The target was an AlpA family transcriptional regulator from Vibrio.

Target sequence: MFTKHQISEILSISEGTIAKLPNFPEKIDSPYLSNLVLYKKDDVFTWLCNVINTREGCKHYQGEIEKERVIRLSELTGILNVSKSHIYAQIEKSNLPRPIKLGKRASGWLLSEINDTLLQSGLDEIA

Starting nanobody (VHH), numbered sequentially along the chain: EVQLVESGGGVVQPGGSLRLSCVASRIGYRISVMAWYRQTPGNQRDWLATISSSGITFYADSVKGRFTVSRDNAKNTVYLQMNSLRPEDTALYYCRDELRGYWGQGTLVTVSS

Predicted complex (target, then binder):
Amino acid sequence: MFTKHQISEILSISEGTIAKLPNFPEKIDSPYLSNLVLYKKDDVFTWLCNVINTREGCKHYQGEIEKERVIRLSELTGILNVSKSHIYAQIEKSNLPRPIKLGKRASGWLLSEINDTLLQSGLDEIA
Amino acid sequence: EVQLVESGGGVVQPGGSLRLSCVASRIGYRISVMAWYRQTPGNQRDWLATISSSGITFYADSVKGRFTVSRDNAKNTVYLQMNSLRPEDTALYYCRDELRGYWGQGTLVTVSS
């Protein structure tokens, strides 16, 4: 089971944004858990696989989905110590994949994609 | 070792139907988030459909409305019902455990007149 907080940490979005995500799975509706909003992990991962696999112009996902998190643009600029313009240039050069789109104004990259980029550049992986 | 075993492939005419099955062979292994892919020679594997343990499904646009993924948890089996088959559906079809990364060996579907 995932809480809203755990989902917000995985996706790097606010808890309020979760309800706005297209096709996001339903919460667990239980009278014994009425004060705790939960989601089935497998349902959330199934949704995330769909978001990844429907990404335009990218290879289909073959990684370990349970180990992923989403890195947003602002975090990525800090990790790489580069400008947003530099990141967009790397996408145009096909050195970085286009971001996955979680919702209308929510996009980012998988941890594994960023770690692949860091390793190719001789840098240490991130958590 | 977990083995995912696809079956149900064969030769069918355009407009025909096939039902693929994928069963896990190891005692104590339960299928989880399961998906179907297909591959033609010289190309990458294409994602087709995913099904969660609770039965939530997603489909690639290319097969939506024609293909249906389902599961029978008691038989530890996932299915792909393929209707209105076209020559471009000719491929090697794979199932995958999306959480653990296990692949089946594939079952061949040929759609030709």
């Amino acid at each position: 089971m995932f809480t809203k907080h755990q989902i917000s940490e995985i996706l790097s979005i606010s808890e309020g944004t979760i309800a706005k995500l297209p096709n996001f799975p339903e919460k667990i509706d239980s009278p014994y858990l009425s004060n705790l909003v939960l989601y089935k992990k497998d349902d959330v991962f199934t949704w995330l696989c769909n978001v990844i696999n429907t990404r335009e112009g990218c290879k289909h996902y073959q990684g370990e989905i349970e180990k992923e998190r989403v890195i947003r643009l602002s975090e990525l600029t800090g990790i790489l110590n580069v400008s947003k313009s530099h990141i967009y240039a790397q996408i145009e050069k096909s050195n970085l994949p286009r971001p996955i789109k979680l919702g209308k104004r929510a996009s980012g990259w998988l941890l594994s994609e960023i770690n692949d980029t860091l390793l190719q550049s001789g840098l240490d992986e991130i958590a | 070792e977990v083995q995912l075993v696809e079956s149900g492939g064969g030769v069918v005419q355009p407009g025909g139907s096939l039902r693929l099955s994928c069963v896990a062979s190891r005692i104590g292994y339960r299928i989880s988030v399961m998906a179907w892919y297909r591959q033609t020679p010289g190309n990458q594997r294409d994602w087709l459909a995913t099904i969660s343990s609770s039965g939530i499904t997603f489909y690639a646009d290319s097969v939506k409305g024609r293909f249906t993924v389902s599961r029978d948890n008691a038989k530890n089996t996932v299915y792909l019902q393929m209707n209105s088959l076209r020559p471009e559906d000719t491929a090697l079809y794979y199932c995958r455990d999306e959480l653990r990364g296990y692949w089946g060996q594939g079952t061949l579907v040929t759609v030709s007149s």

All structures and binding outcomes here came from computed models of the complex, and none was measured.

The first design carried R96→Y in CDR3, and its predicted standing was far below that of the starting nanobody, which remained the working design. Binder R96 had lain against target Q62 and hydrogen-bonded to its backbone. With tyrosine, the complex could not be modelled reliably; a rigid ring was probably a poor substitute for arginine's flexible reach toward that loop.

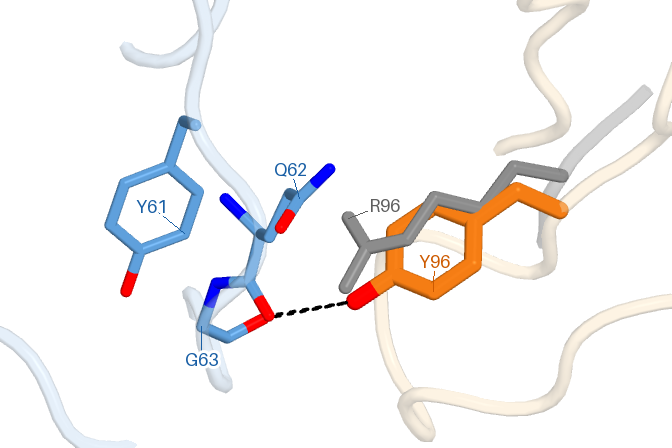
R96→Y near target Y61, Q62 and G63, with the old side chain gray, the new one orange and target residues blue. These views use one predicted model apiece and draw its polar contacts as dashes; the discussion ignores those that don't recur across predictions.

I56→L in CDR2 was predicted to enhance affinity compared with the working design, and was kept. Isoleucine had touched only target D43, whereas leucine also reached P25 and T46, and binder S54 gained a contact with target K40. The two side chains are the same size, so moving the branch point outward probably improved the fit.

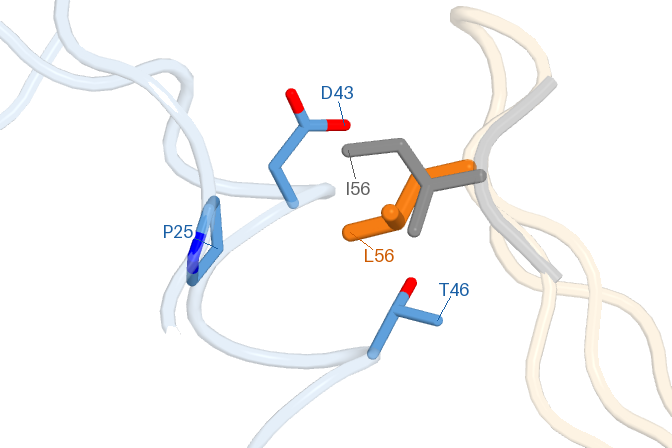
I56→L beside target P25, D43 and T46.

Against the target, the S32→R variant performed better in the models and became the working design. Serine at this CDR1 position had no consistent partner. Arginine rested against target D42 and formed salt bridges with both D42 and E66, a natural role for a long cationic side chain between two acids. In CDR3, binder R96 added a hydrogen bond to the backbone of target G63, and binder E98 met target C49.

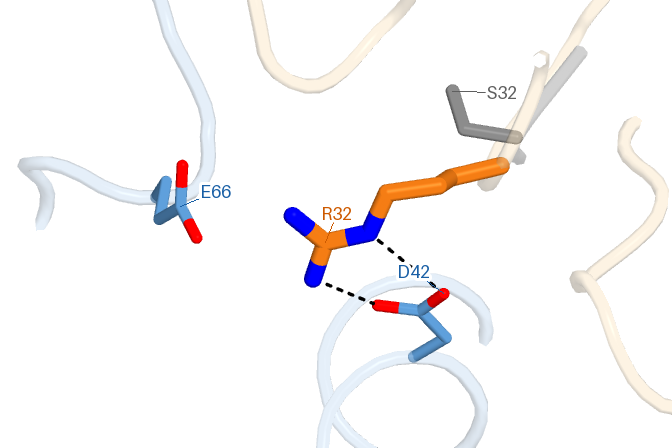
S32→R with target D42 and E66.

For R32→Y, the prediction was a setback, and arginine stayed. Tyrosine only grazed target D42 and, being uncharged, could replace neither salt bridge. CDR2 loosened too: binder S53 no longer packed against target D42, nor binder S54 against target K40.

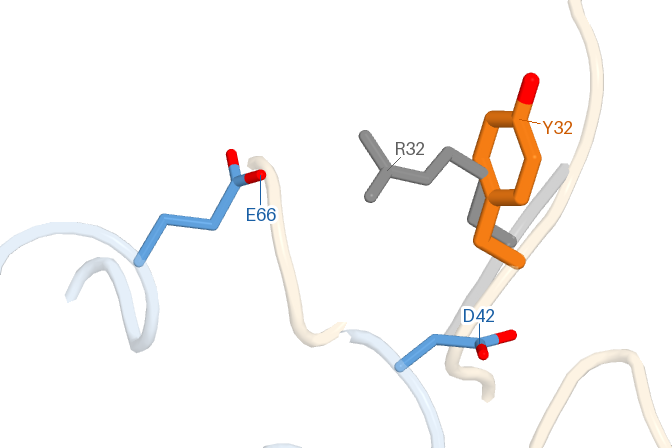
R32→Y with target D42 and E66.

The CDR2 pair S53→N/F58→E was predicted to underperform the working design by a wide margin. Binder S53 had hydrogen-bonded to target D42, while the F58 ring had covered target N23, T46, W47 and N50. The variant had no dependable binding mode. Trading that ring for a carboxylate was a plausible cause, but neither substitution was tested alone.

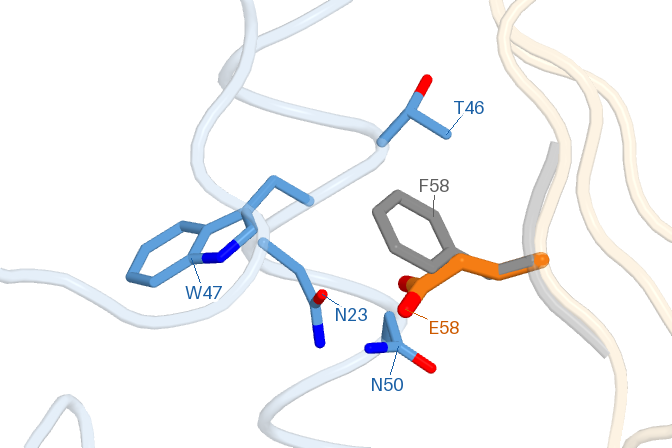
F58→E, overlaid on the earlier design's pose, near target N23, T46, W47 and N50.

G101→S in CDR3 was predicted to leave affinity about where it was. Glycine had made no lasting contact; serine hydrogen-bonded to the backbone of target Q62, and binder R96 gained a bond to the backbone of target Y61. These bonds may have done little more than replace bonds to water. The working design kept G101.

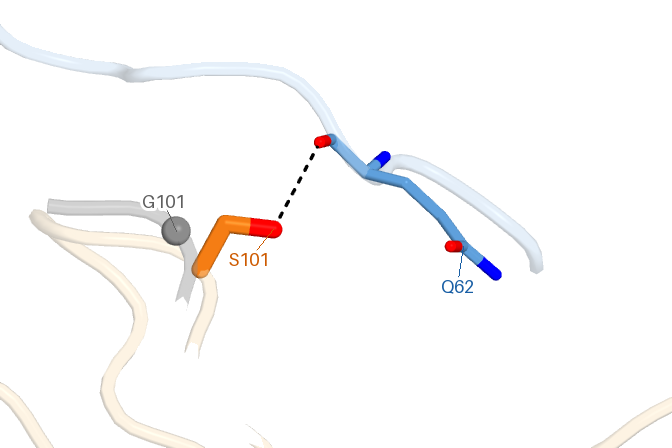
G101→S next to target Q62.

The L56→R/L99→Y variant, altered in CDR2 and CDR3, was modelled as performing worse than the working design. R56 retained contact with target P25 and D43 and hydrogen-bonded to the N23 backbone. Y99 kept leucine's contacts with target F45, I65 and E66 and added a hydrogen bond to D42. However, binder R32 lost its salt bridge to target E66, and binder S54 lost target K40, which may have outweighed the new bonds.

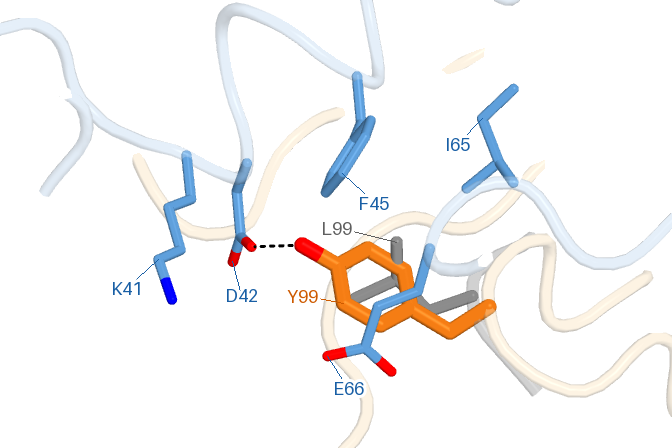
L99→Y among target D42, F45, I65 and E66.

L56→R alone amounted to a predicted setback, so leucine stayed. Arginine again bonded to the backbone of target N23 and touched P25, but it gave up leucine's packing against D43, and binder S54 again lost target K40. That last loss was common to both R56 designs, suggesting that the long cationic side chain unsettled this part of CDR2.

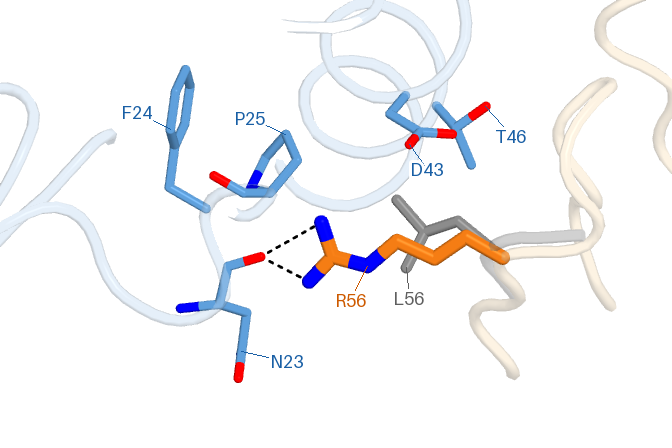
L56→R near target N23, P25, D43 and T46.

With V33→H in CDR1, the computed standing fell far below the working design's. Valine had sat against D42 and T46, one turn apart on a target helix. No convincing complex emerged with histidine, most likely because a larger, polar ring did not fit where the binder lay so close to the helix.

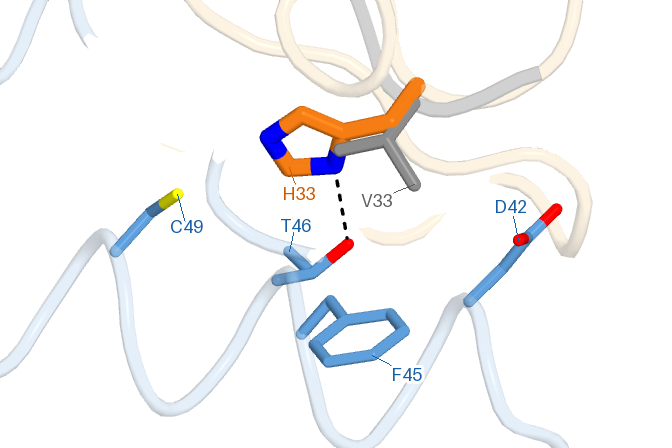
V33→H facing target D42, F45, T46 and C49.

E98→K/L99→V in CDR3 was predicted to reduce affinity sharply. Like glutamate, K98 touched target C49 and shared a main-chain hydrogen bond with I65. The shorter V99 kept target E66 but no longer reached F45 or I65. Binder W47 also lost target T54, and binder R96 traded its bond to the target G63 backbone for one to Y61. Lost hydrophobic packing at position 99 may have contributed, but its effect could not be separated from the charge reversal.

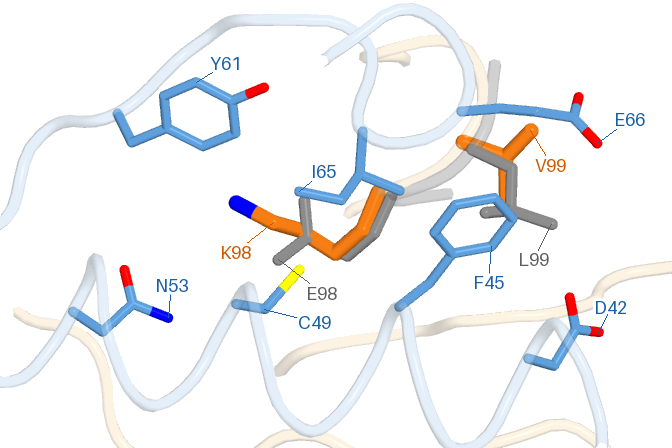
E98→K/L99→V with target F45, C49, I65 and E66.

In the models, the CDR2 variant S52→R performed far worse than the working design. Serine had nestled against target D42, D43 and T46, hydrogen-bonding to D43. The arginine variant could not be placed on the target with any certainty. Although the neighbouring acids offered a charge match, there was probably too little room for it.

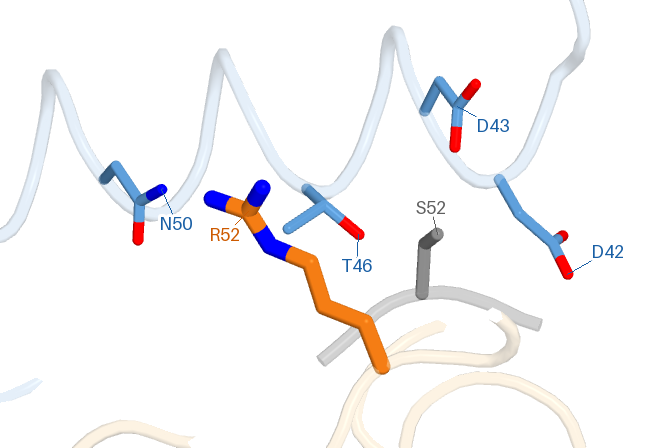
S52→R beside target D42, D43, T46 and N50.

The prediction for R32→A/F58→R, in CDR1 and CDR2, was a large setback. The pair removed both the salt bridges to target D42 and E66 and the aromatic cover over target N23, T46, W47 and N50. No trustworthy arrangement of the two proteins remained, and either loss could have been responsible.

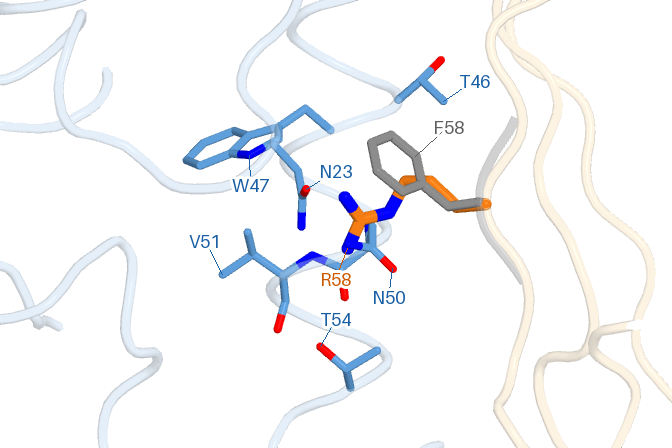
F58→R, overlaid on the earlier design's pose, near target N23, T46, W47 and N50.

S52→D in CDR2 was computed to underperform the working design badly. It replaced the hydroxyl that had bonded to target D43, and gave no reliable complex. Aspartate would bring negative charge up against target D42 and D43. Since arginine had also fared poorly, the position appeared to need a small, neutral hydrogen-bond donor.

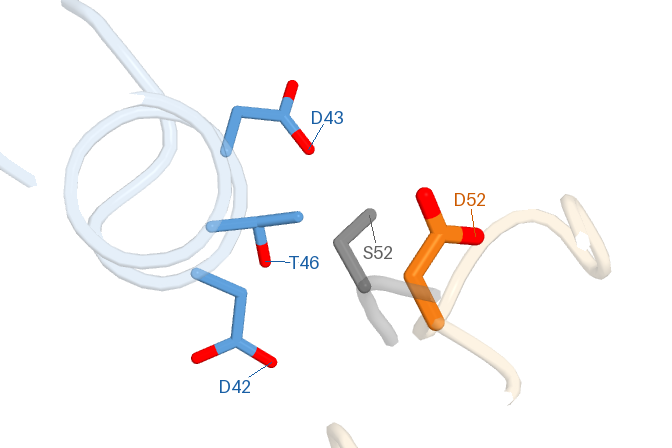
S52→D beside target D42, D43 and T46.

S53→T/E98→M, in CDR2 and CDR3, was predicted to enhance affinity, and both substitutions entered the working design. T53 preserved serine's hydrogen bond and packing with target D42. M98 kept the contact with target C49 and the main-chain bond to I65, and also reached Y61. A flexible nonpolar side chain plausibly suited the cysteine and aromatic ring better than glutamate had, although the gain could be assigned only to the pair.

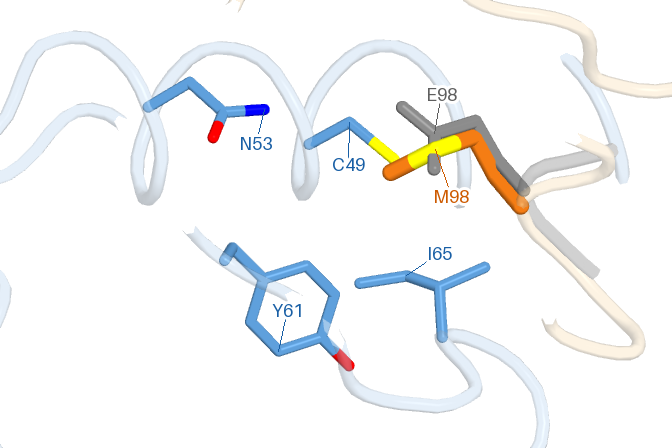
E98→M among target C49, N53, Y61 and I65.

Against the target, the CDR1 variant R32→K was predicted to perform worse than the working design. Lysine kept the positive charge yet only brushed target D42 and formed neither salt bridge. Binder T53 lost its packing against target D42, though binder L56 picked up target T46. Spanning target D42 and E66 apparently required arginine's longer reach and broad guanidinium group.

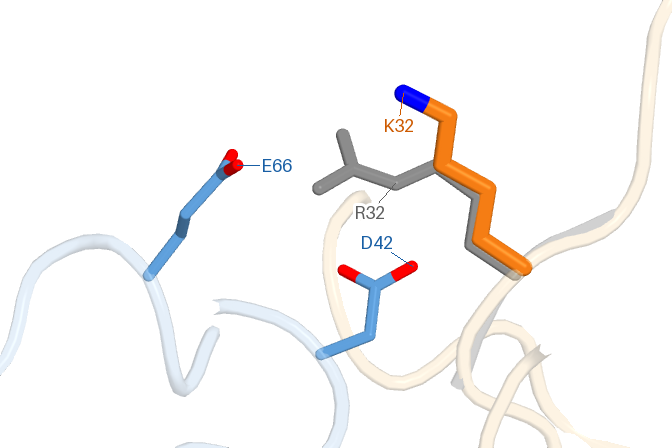
R32→K with target D42 and E66.

L99→P in CDR3 came out as a neutral change in the predictions, and leucine was retained. Proline still touched target I65 and E66 but not F45, and binder R96 stopped packing against target Q62. The contacts did not explain why these losses cost so little; proline may have compensated by stiffening the loop.

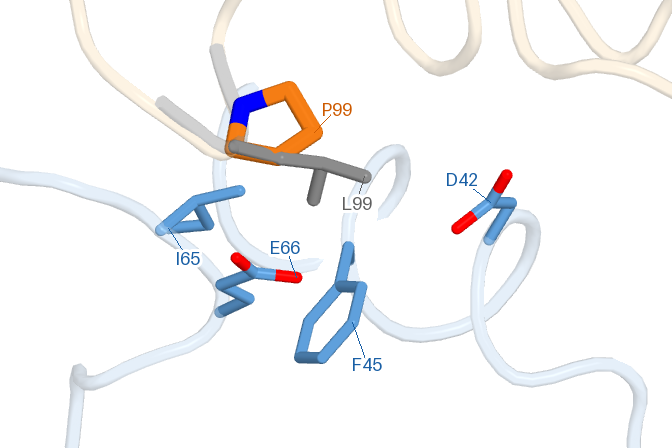
L99→P near target D42, F45, I65 and E66.

With F58→L/R100→I, in CDR2 and CDR3, predicted performance fell far short of the working design. L58 held only target N50, losing N23, T46 and W47, while the binder's own W47 lost target T54. Position 100 merely skimmed target E64 and E66 with either side chain. The contacts therefore pointed toward the missing ring, though an effect of removing the R100 charge was not excluded.

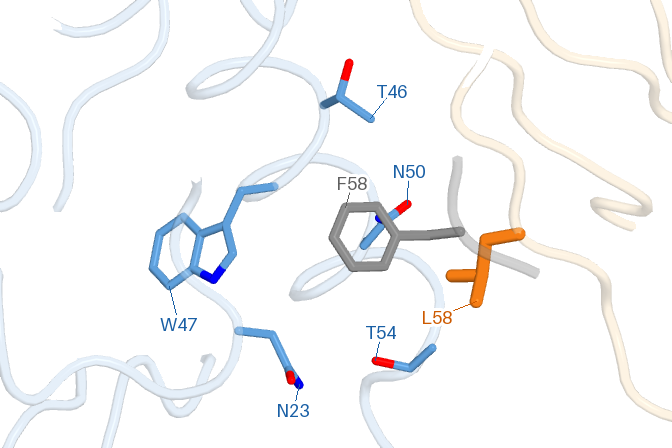
F58→L facing target N23, T46, W47, N50 and T54.

The best design overall carried S32→R/S53→T/I56→L/E98→M. It was predicted to bind far better than the starting nanobody, with a confidently modelled interface.

Final sequence: EVQLVESGGGVVQPGGSLRLSCVASRIGYRIRVMAWYRQTPGNQRDWLATISTSGLTFYADSVKGRFTVSRDNAKNTVYLQMNSLRPEDTALYYCRDMLRGYWGQGTLVTVSS

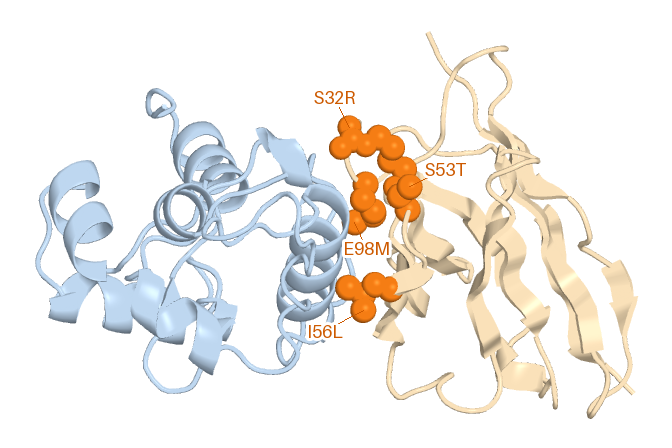
The whole final complex, with the target pale blue, the binder pale orange and side chains that differ from the start as orange spheres.

Overall, the predictions favored a binder that fitted closely around the target's acidic D42 and D43. Binder position 32 called for arginine, bridging target D42 and E66. Small hydroxyl side chains at binder 52, 53 and 54 supplied hydrogen bonds to D42 and D43, and a compact valine at 33 lay against the same helix.

Around that polar patch, the models favored nonpolar packing: binder L56 against target P25, an aromatic F58 across target N23, T46, W47 and N50, and M98, tested only alongside T53, against target C49 and Y61. Binder 99 accepted leucine or proline, both reaching target I65. Binder R96 held the backbone of target Q62 and G63, while framework Q44, W47 and T50 made further contacts that were never probed by substitution.

The predictions argued against bulk at binder 33, either charge at 52, arginine at 56, tyrosine at 96, and lysine or tyrosine at 32. Every design lacking F58 fared far worse, although each carried a second substitution. Extra hydrogen bonds alone did not ensure a predicted gain, particularly when existing packing or a salt bridge was lost.